# Designing an antibody Fv against a helix-turn-helix protein

The target was a helix-turn-helix domain-containing protein from Eubacteriales.

Target sequence: MKVKLDLKSLKLEVVRSGYSINEIAERTGLARQTISKVLNNEIAVRPSTAGKIAKALGVDVKSIILE

Starting Fv, with VH and VL each numbered sequentially: VH: QVQLVQSGAEVKKPGASVKVSCKASGYTFTDDDIHWVRQAPGQGLEWMGEIFPNRGTTNYNEKFNTRVTMTRDTSTSTVYMELSSLRSEDTAVYYCVLVDLTDDGYYWAYWGQGTTVTVSS VL: DIQLTQSPSFLSASVGDRVTITCSASTSINDVEWYQQKPGKAPKLLIYTTSKLQSGVPSRFSGSGSGTEFTLTISSLQPEDFATYYCHQSNYQPYTFGQGTKLEIK

Structure prediction before any mutation:
């Protein structure tokens, strides 16, 4: 099962965090390729992937999933 | 078990169009991108584009942008690739590929069996 | 577009040989995939994310590299390994494949 990320909200939270793609990859443990794909496309990810990104950005996962 | 089953071989004349289907099973159809890759006889592989079945959004290789259309039917878990204004150079095997985005990267493991399209006068 | 150039284009080898295929990218990329293709068949994923072995692929296959230079190695060639091998980048669209390396029996 996968969840959709809200690309606009996600990009905003990345900007607000001030983190680079490399910093997000390090904090999440996700491959840089995965982070880059997520930031450039509206795609579905595993719930754990969404959670890792939200935790790294310091936000509730609801703020970055597409309803 | 993920399975992609494509429609059968096509023979077309120059100027015609072809529409190839790719039926997916063994996963949630709307979760992952479907890509199309073609291979002309004796040649390498060429990426044509992708469709995300949930919203039907597409990204096309600019080489094909004016001639390719990718669509889906979520009720039958099927994607379609239509290539118009066919030329002899479009003779190839066309593959659909389910591509999964994982924590480790972009996972290109699930290929359809291929559909041969022959364009001849 | 990012060009991937494989070396060699053709390779003749014997069962038991160690084989190395190189993939050179025209600009720096993060990772490559490697595929094996036999006549009449779809490509089969061997290696993803440069060095990770796909499930069911024998451990004699390995991948390495970074930046612009990547390699696929077969440590002890088996009869079933005679095929064409492709590298592939899915980092930047349009995604591109190397031209292929045909591995033939000597």
């Amino acid at each position: 099962m996968k969840v959709k990320l809200d690309l606009k909200s996600l990009k905003l939270e990345v900007v607000r965090s001030g983190y680079s793609i490399n910093e997000i990859a390090e904090r999440t443990g996700l491959a840089r390729q995965t982070i880059s794909k997520v930031l450039n496309n509206e795609i579905a990810v595993r719930p754990s992937t969404a959670g890792k990104i939200a935790k790294a950005l310091g936000v509730d996962v609801k703020s970055i999933i597409l309803e | 078990q993920v399975q992609l089953v494509q429609s059968g071989a096509e023979v077309k004349k120059p100027g015609a169009s072809v529409k190839v289907s790719c039926k997916a099973s063994g996963y949630t159809f709307t979760d992952d991108d479907i890509h199309w890759v073609r291979q002309a006889p004796g040649q390498g592989l060429e990426w044509m584009g992708e469709i995300f079945p949930n919203r039907g959004t597409t990204n096309y290789n600019e080489k094909f942008n004016t001639r390719v259309t990718m669509t889906r039917d979520t009720s039958t878990s099927t994607v379609y690739m239509e290539l118009s204004s066919l030329r002899s150079e479009d003779t190839a095997v066309y593959y659909c590929v389910l591509v999964d985005l994982t924590d480790d990267g972009y996972y290109w493991a699930y290929w359809g069996q291929g559909t041969t399209v022959t364009v001849s006068s | 577009d990012i060009q991937l150039t494989q070396s060699p284009s053709f390779l003749s080898a014997s069962v038991g040989d160690r084989v190395t295929i190189t993939c050179s990218a025209s600009t720096s990329i993060n990772d490559v995939e490697w595929y094996q293709q036999k006549p009449g068949k779809a490509p089969k994923l061997l290696i993803y994310t440069t060095s990770k072995l796909q499930s069911g692929v024998p451990s004699r296959f390995s991948g390495s590299g970074s930046g612009t230079e990547f390699t696929l190695t077969i440590s002890s060639l088996q009869p079933e390994d005679f095929a064409t091998y492709y590298c592939h980048q899915s980092n930047y669209q349009p995604y591109t494949f190397g031209q292929g390396t045909k591995l033939e029996i000597k």

All structures and binding effects described here were predicted by computer, not measured.

## 1. VH N54F and VL Y92W

The first variant changed VH N54 in CDR-H2 and VL Y92 in CDR-L3. Neither had assignable contacts, since the starting Fv could not be placed reliably on the target.

In the predictions, this mutant looked like a large improvement, and it became the best design so far. VH F54 lay against target K4 and L66, while VL W92 made no consistent contact. An aromatic ring can cover both a leucine and the hydrocarbon stem of a lysine, so F54 was the likelier contributor, although the mutations were not tested separately.

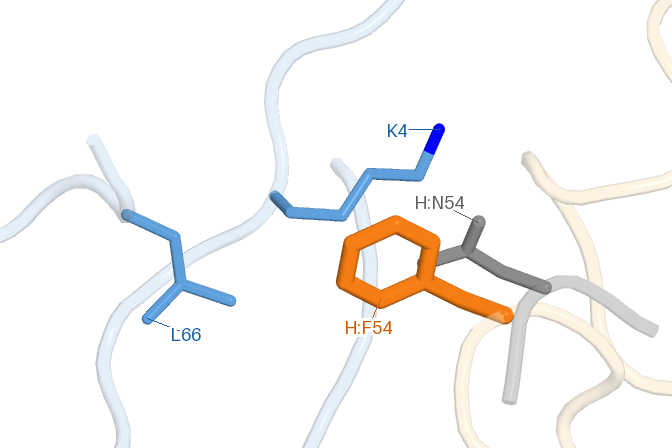
VH N54F beside target K4 and L66, with the old side chain in gray, the new one in orange and target residues in blue. Throughout, dashed lines are the polar contacts of just the one model drawn; only those that persist from model to model count as bonds in the text.

## 2. VH F54L and VL N30S

VH F54 rested on target K4 and L66, and VL N30 in CDR-L1 hydrogen-bonded to target R32.

Predicted binding for the F54L/N30S variant was far weaker than for the best design so far, so it was dropped. VL S30 kept the bond to R32, but VH L54 lost its hold on the target. VH T30 and D31 also let go of target K4, despite new packing elsewhere. Leucine may have lacked the reach and flat face needed at this edge of the site.

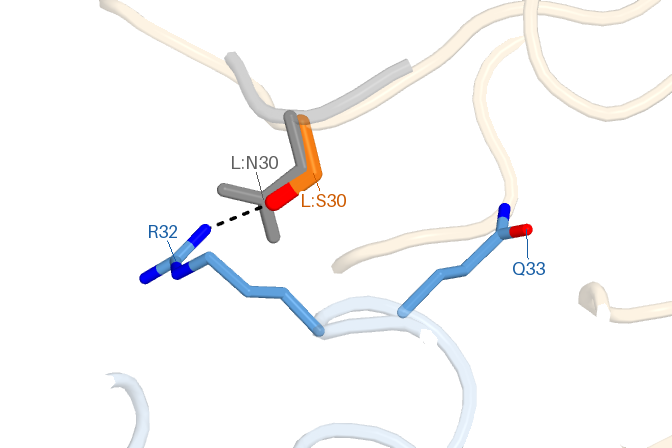
VL N30S with target R32 and Q33.

## 3. VH G105Q and VH Y106A

In CDR-H3, the backbone of VH G105 hydrogen-bonded to target T34. VH Y106 made a backbone hydrogen bond to target Q33 and leaned against Q33 and K37, on the same helix.

One would expect this variant to bind much more weakly than the best design so far, and it was set aside. No reliable complex emerged. Glutamine may have crowded a spot where the loop ran close to the helix, though losing the tyrosine ring could also have mattered.

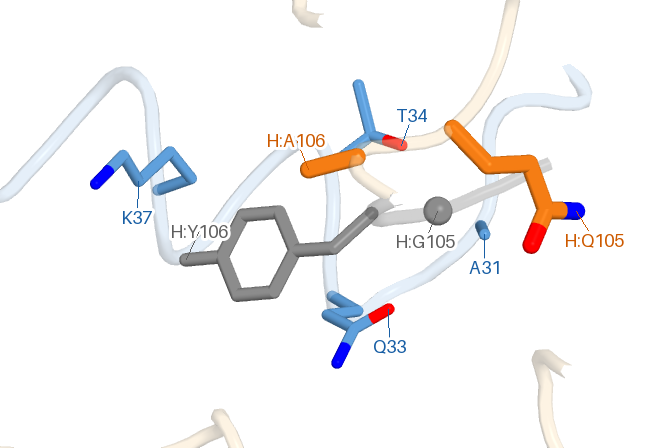
VH G105Q and Y106A, superimposed on the earlier design's pose, with target A31, Q33, T34 and K37.

## 4. VH Y106A and VL N91D

VH Y106A returned, again removing the ring beside target Q33 and K37. Its partner mutation changed VL N91 in CDR-L3, which only grazed Q33.

With both mutations built in, the Fv was predicted to be a tighter partner, and it became the best design so far. VH A106 kept the backbone bond to Q33 and still touched K37, while VL D91 gained a hydrogen bond to Q33. New hydrogen bonds joined VH T57 to target E42 and the VH L101 backbone to target K2, although VH E50 lost its salt bridge with K37.

Aspartate is a good acceptor for a glutamine amide, which may explain part of the gain. The tyrosine ring appeared dispensable here, pointing to G105Q as the likelier problem in variant 3.

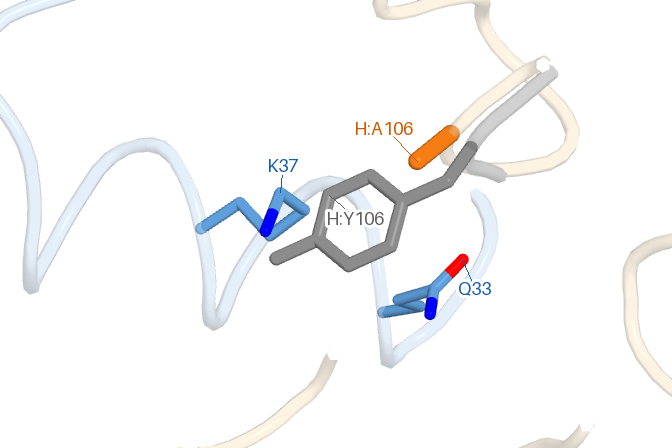
VH Y106A with target Q33 and K37.

## 5. VH G105V and VL Y95W

VH G105 bonded to target T34 through its backbone, and VL Y95 in CDR-L3 hydrogen-bonded to target K37.

This pair sharply weakened predicted affinity and was not kept. The Fv no longer settled into a dependable position. Like glutamine, valine adds bulk and restricts the backbone where glycine may be needed. Tryptophan also lacks the hydroxyl with which tyrosine can accept a bond from lysine, so either mutation could have been responsible.

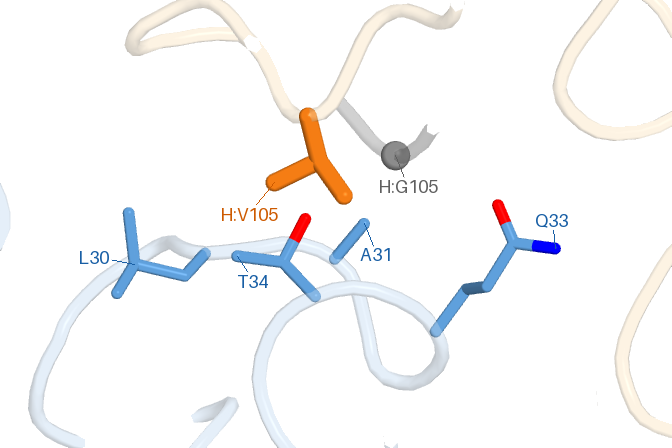
VH G105V, superimposed on the earlier design's pose, with target L30, A31, Q33 and T34.

## 6. VH D31I and VH D100S

VH D31 in CDR-H1 sat against target K2, hydrogen-bonded to its backbone and formed a salt bridge with target K4. VH D100 in CDR-H3 formed salt bridges with target K2 and R46.

The modelled mutant looked like a big step backward and was discarded. Its binding mode was uncertain. Both mutations removed negative charge facing a cluster of basic loop residues, which probably cost the Fv an electrostatic anchor.

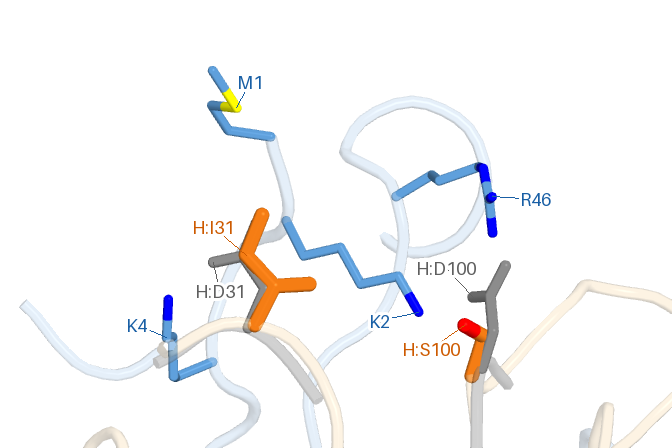
VH D31I and D100S, superimposed on the earlier design's pose, with target M1, K2, K4 and R46.

## 7. VH D32N and VL Y95W

VH D32 in CDR-H1 formed a salt bridge with target K2, and VL Y95 hydrogen-bonded to target K37.

Computed binding strength fell far below that of the best design so far, and neither mutation was retained. The Fv could not be placed with confidence. Asparagine preserves aspartate's shape but not its charge, so the lost salt bridge was a plausible cause. However, Y95W, shared with variant 5, could equally explain the result.

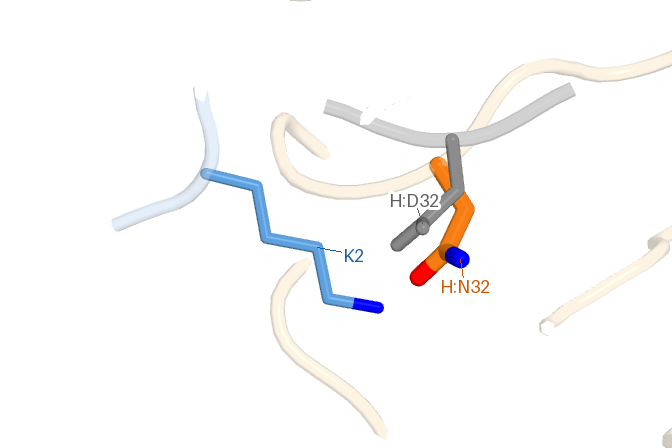
VH D32N with target K2.

## 8. VH L101M and VL D31A

VH L101 in CDR-H3 nestled among target T34, K37 and I43, with its backbone hydrogen-bonded to target K2 and R46. VL D31 in CDR-L1 only brushed target Q33.

This variant would be expected to bind much less tightly than the best design so far, which stayed in place. VH M101 kept the packing and reached Q33, but lost the backbone bonds. VL A31 made no lasting contact. VH D31 traded its bond to the K2 backbone for one to target A44, and VH F52 left target E42 and A44. The longer methionine may have shifted the heavy-chain loops, though a cost from VL D31A could not be excluded.

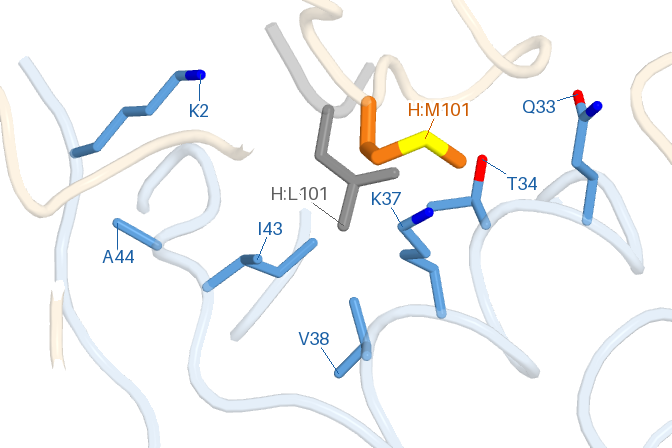
VH L101M with target K2, Q33, T34, K37, V38, I43 and A44.

## 9. VH L101S and VL T49L

VH L101 filled the space by target T34, K37 and I43 and made backbone bonds to K2 and R46. VL T49 in CDR-L2 had no regular contact with the target.

These mutations were predicted to make the Fv a far looser partner and were left behind. No trustworthy pose was found. Small, polar serine probably left the leucine's hydrophobic niche unfilled, while the contacts said little about T49L.

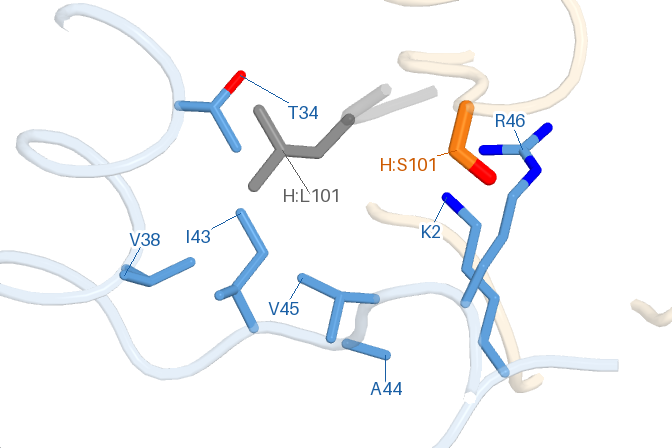
VH L101S, superimposed on the earlier design's pose, with target K2, T34, V38, I43, A44, V45 and R46.

## 10. VH D33G and VL N30S

VH D33 in CDR-H1 made only glancing contact with target E42 and I43. VL N30 lay against target R32 and hydrogen-bonded to it.

The pair greatly reduced predicted affinity and was not carried forward. VH G33 had no stable contact, and VL S30 merely skimmed R32. VH D31 and F52 rearranged much as in variant 8. Shortening both side chains may have loosened the fit on both chains, but their separate effects were unresolved.

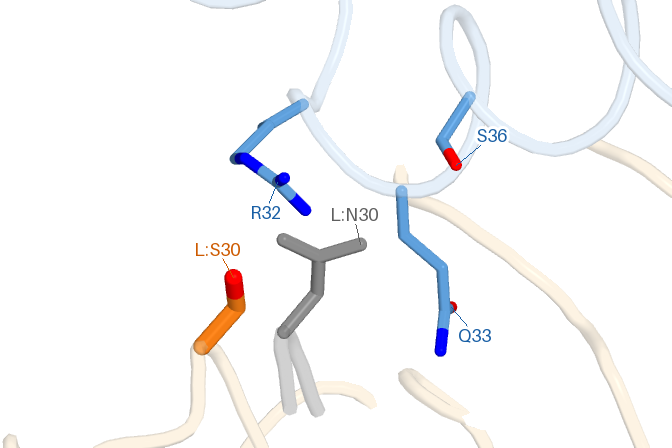
VL N30S with target R32, Q33 and S36.

## 11. VH D33Y and VH F54Y

VH D33 sat at the fringe of target E42 and I43, while VH F54 covered target K4 and L66.

Computationally, this mutant looked like an improvement, and it became the best design so far. VH Y33 pressed against E42 and I43 and hydrogen-bonded to the E42 backbone. VH Y54 stayed on K4 but left L66, and the VH T30 backbone gained a bond to K4. Some contacts disappeared, including VH D103's backbone bond to target T34.

Tyrosine at VH 33 plausibly helped by replacing a negative charge near E42 with a ring that could both pack and donate a hydrogen bond. The two mutations shared the credit.

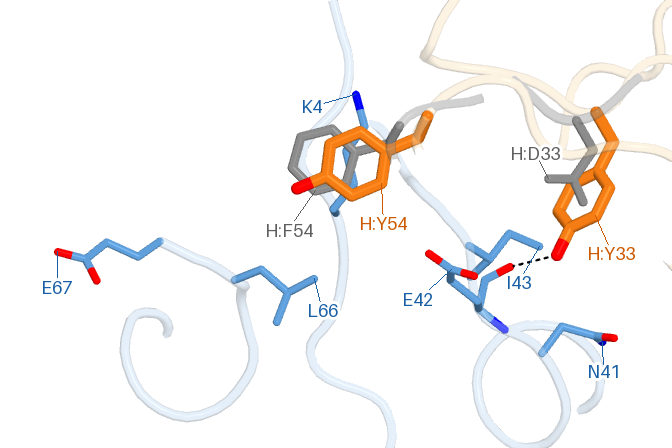
VH D33Y and F54Y with target K4, N41, E42, I43, L66 and E67.

## 12. VH D100H and VL S90A

VH D100 paired with the positive charges of target K2 and R46. VL S90 in CDR-L3 hydrogen-bonded to target Q33 and, through its backbone, to K37.

Predicted binding was much weaker than for the best design so far, and the variant was dropped. Its placement on the target was unreliable. Histidine, like serine in variant 6, could not supply aspartate's negative charge, and alanine removed the hydroxyl facing Q33. Either loss may have been costly.

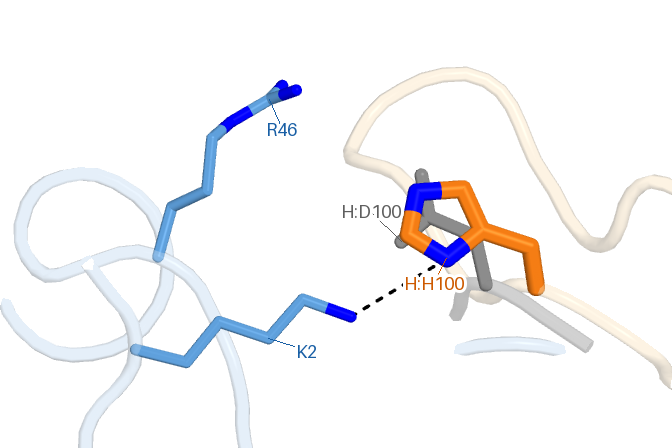
VH D100H with target K2 and R46.

## 13. VH L101F and VL Y95L

VH L101 was still tucked against target T34, K37 and I43, with backbone bonds to K2 and R46. VL Y95 still bonded to K37.

One would expect far weaker binding than with the best design so far, so these mutations were set aside. No well-defined complex was predicted. Phenylalanine may have been too bulky for a niche that seemed to prefer leucine's shape, and leucine at VL 95 had no side-chain group to hydrogen-bond with K37.

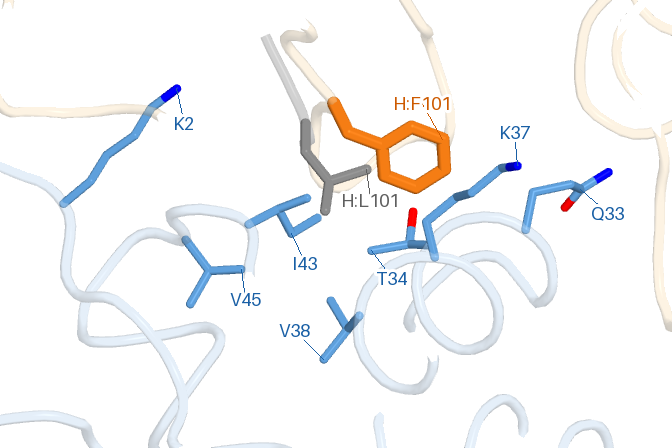
VH L101F with target K2, Q33, T34, K37, V38, I43 and V45.

## 14. VH R55Y and VL Y95L

VH R55 in CDR-H2 lightly touched target E42 and L66, and VL Y95 held its hydrogen bond to target K37.

The resulting Fv was predicted to be a much looser partner and was not kept. VH Y55 remained as peripheral as the arginine, while VL L95 fell out of contact. Hydrogen bonds from VH T30 to target K4, VH T57 to E42 and VH L101 to K2 also vanished. Losing the K37 bond was a likely cause, although removing a positive charge near E42 may have contributed.

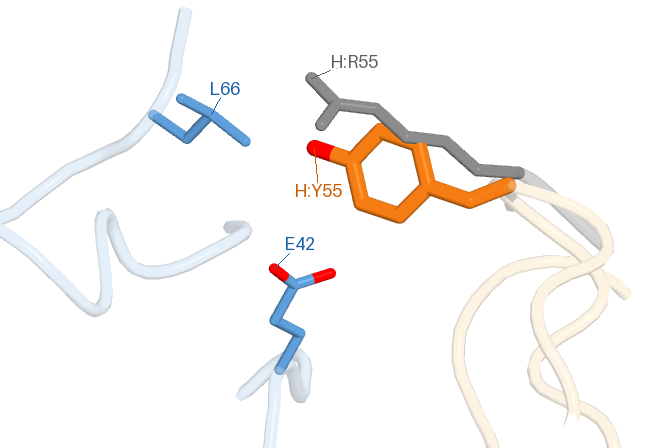
VH R55Y with target E42 and L66.

## 15. VH Y33F and VH Y54F

These mutations removed the hydroxyls from VH Y33, which lay on target E42 and I43 and bonded to the E42 backbone, and from VH Y54, which lay on target K4.

The change weakened predicted affinity by a wide margin, leaving the best design so far in place. VH F54 still covered K4, but VH F33 lost the hydrogen bond and lay against target N41 and I43. Because F54 had served in earlier leading designs, the Y33 hydroxyl was probably the more important loss.

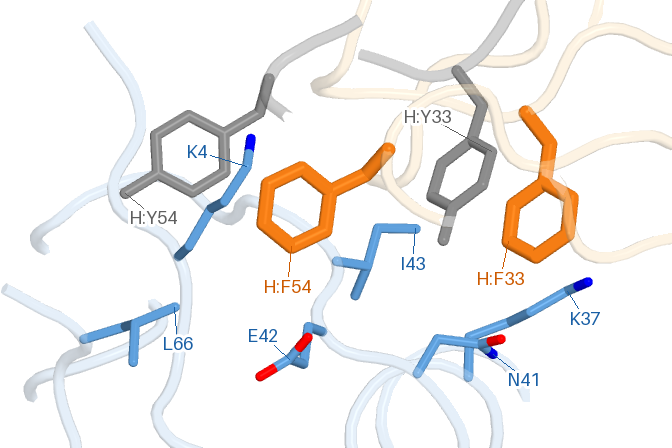
VH Y33F and Y54F with target K4, K37, N41, E42, I43 and L66.

## What the predictions favored

The best design overall was variant 11, carrying VH D33Y, N54Y and Y106A with VL N91D and Y92W. It had a confidently modelled interface and far stronger predicted binding than the starting Fv.

Final sequence: VH: QVQLVQSGAEVKKPGASVKVSCKASGYTFTDDYIHWVRQAPGQGLEWMGEIFPYRGTTNYNEKFNTRVTMTRDTSTSTVYMELSSLRSEDTAVYYCVLVDLTDDGAYWAYWGQGTTVTVSS VL: DIQLTQSPSFLSASVGDRVTITCSASTSINDVEWYQQKPGKAPKLLIYTTSKLQSGVPSRFSGSGSGTEFTLTISSLQPEDFATYYCHQSDWQPYTFGQGTKLEIK

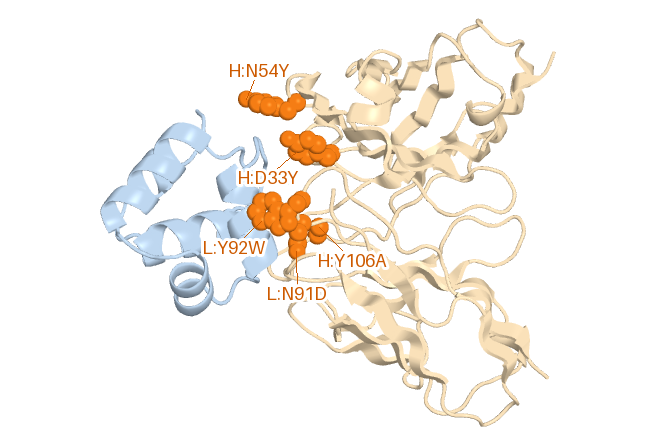
The whole final complex, with the target in pale blue, the Fv in pale orange and side chains that differ from the start as orange spheres.

Every variant changed two residues, so preferences at single positions remained inferences. The predictions favored aspartates at VH 31, 32 and 100, facing the basic cluster of target K2, K4 and R46. VH D103, never mutated, added a salt bridge to target K52. They also favored leucine at VH 101 among target T34, K37 and I43, an aromatic ring at VH 54 over target K4, and tyrosine at VH 33 to reach the target E42 backbone.

Along the target helix bearing R32, Q33, T34 and K37, the preferred arrangement was a close CDR-H3 backbone, with glycine at VH 105 and alanine sufficient at VH 106. Hydrogen-bonding side chains completed it: VL N30 for R32, VL S90 and D91 for Q33, and VL Y95 for K37.

The predictions argued against neutralizing the aspartates that faced the basic cluster, adding a side chain at VH 105, reshaping VH L101, shortening VL N30, or giving up the ring at VH 54 or the hydroxyls of VH Y33 and VL Y95.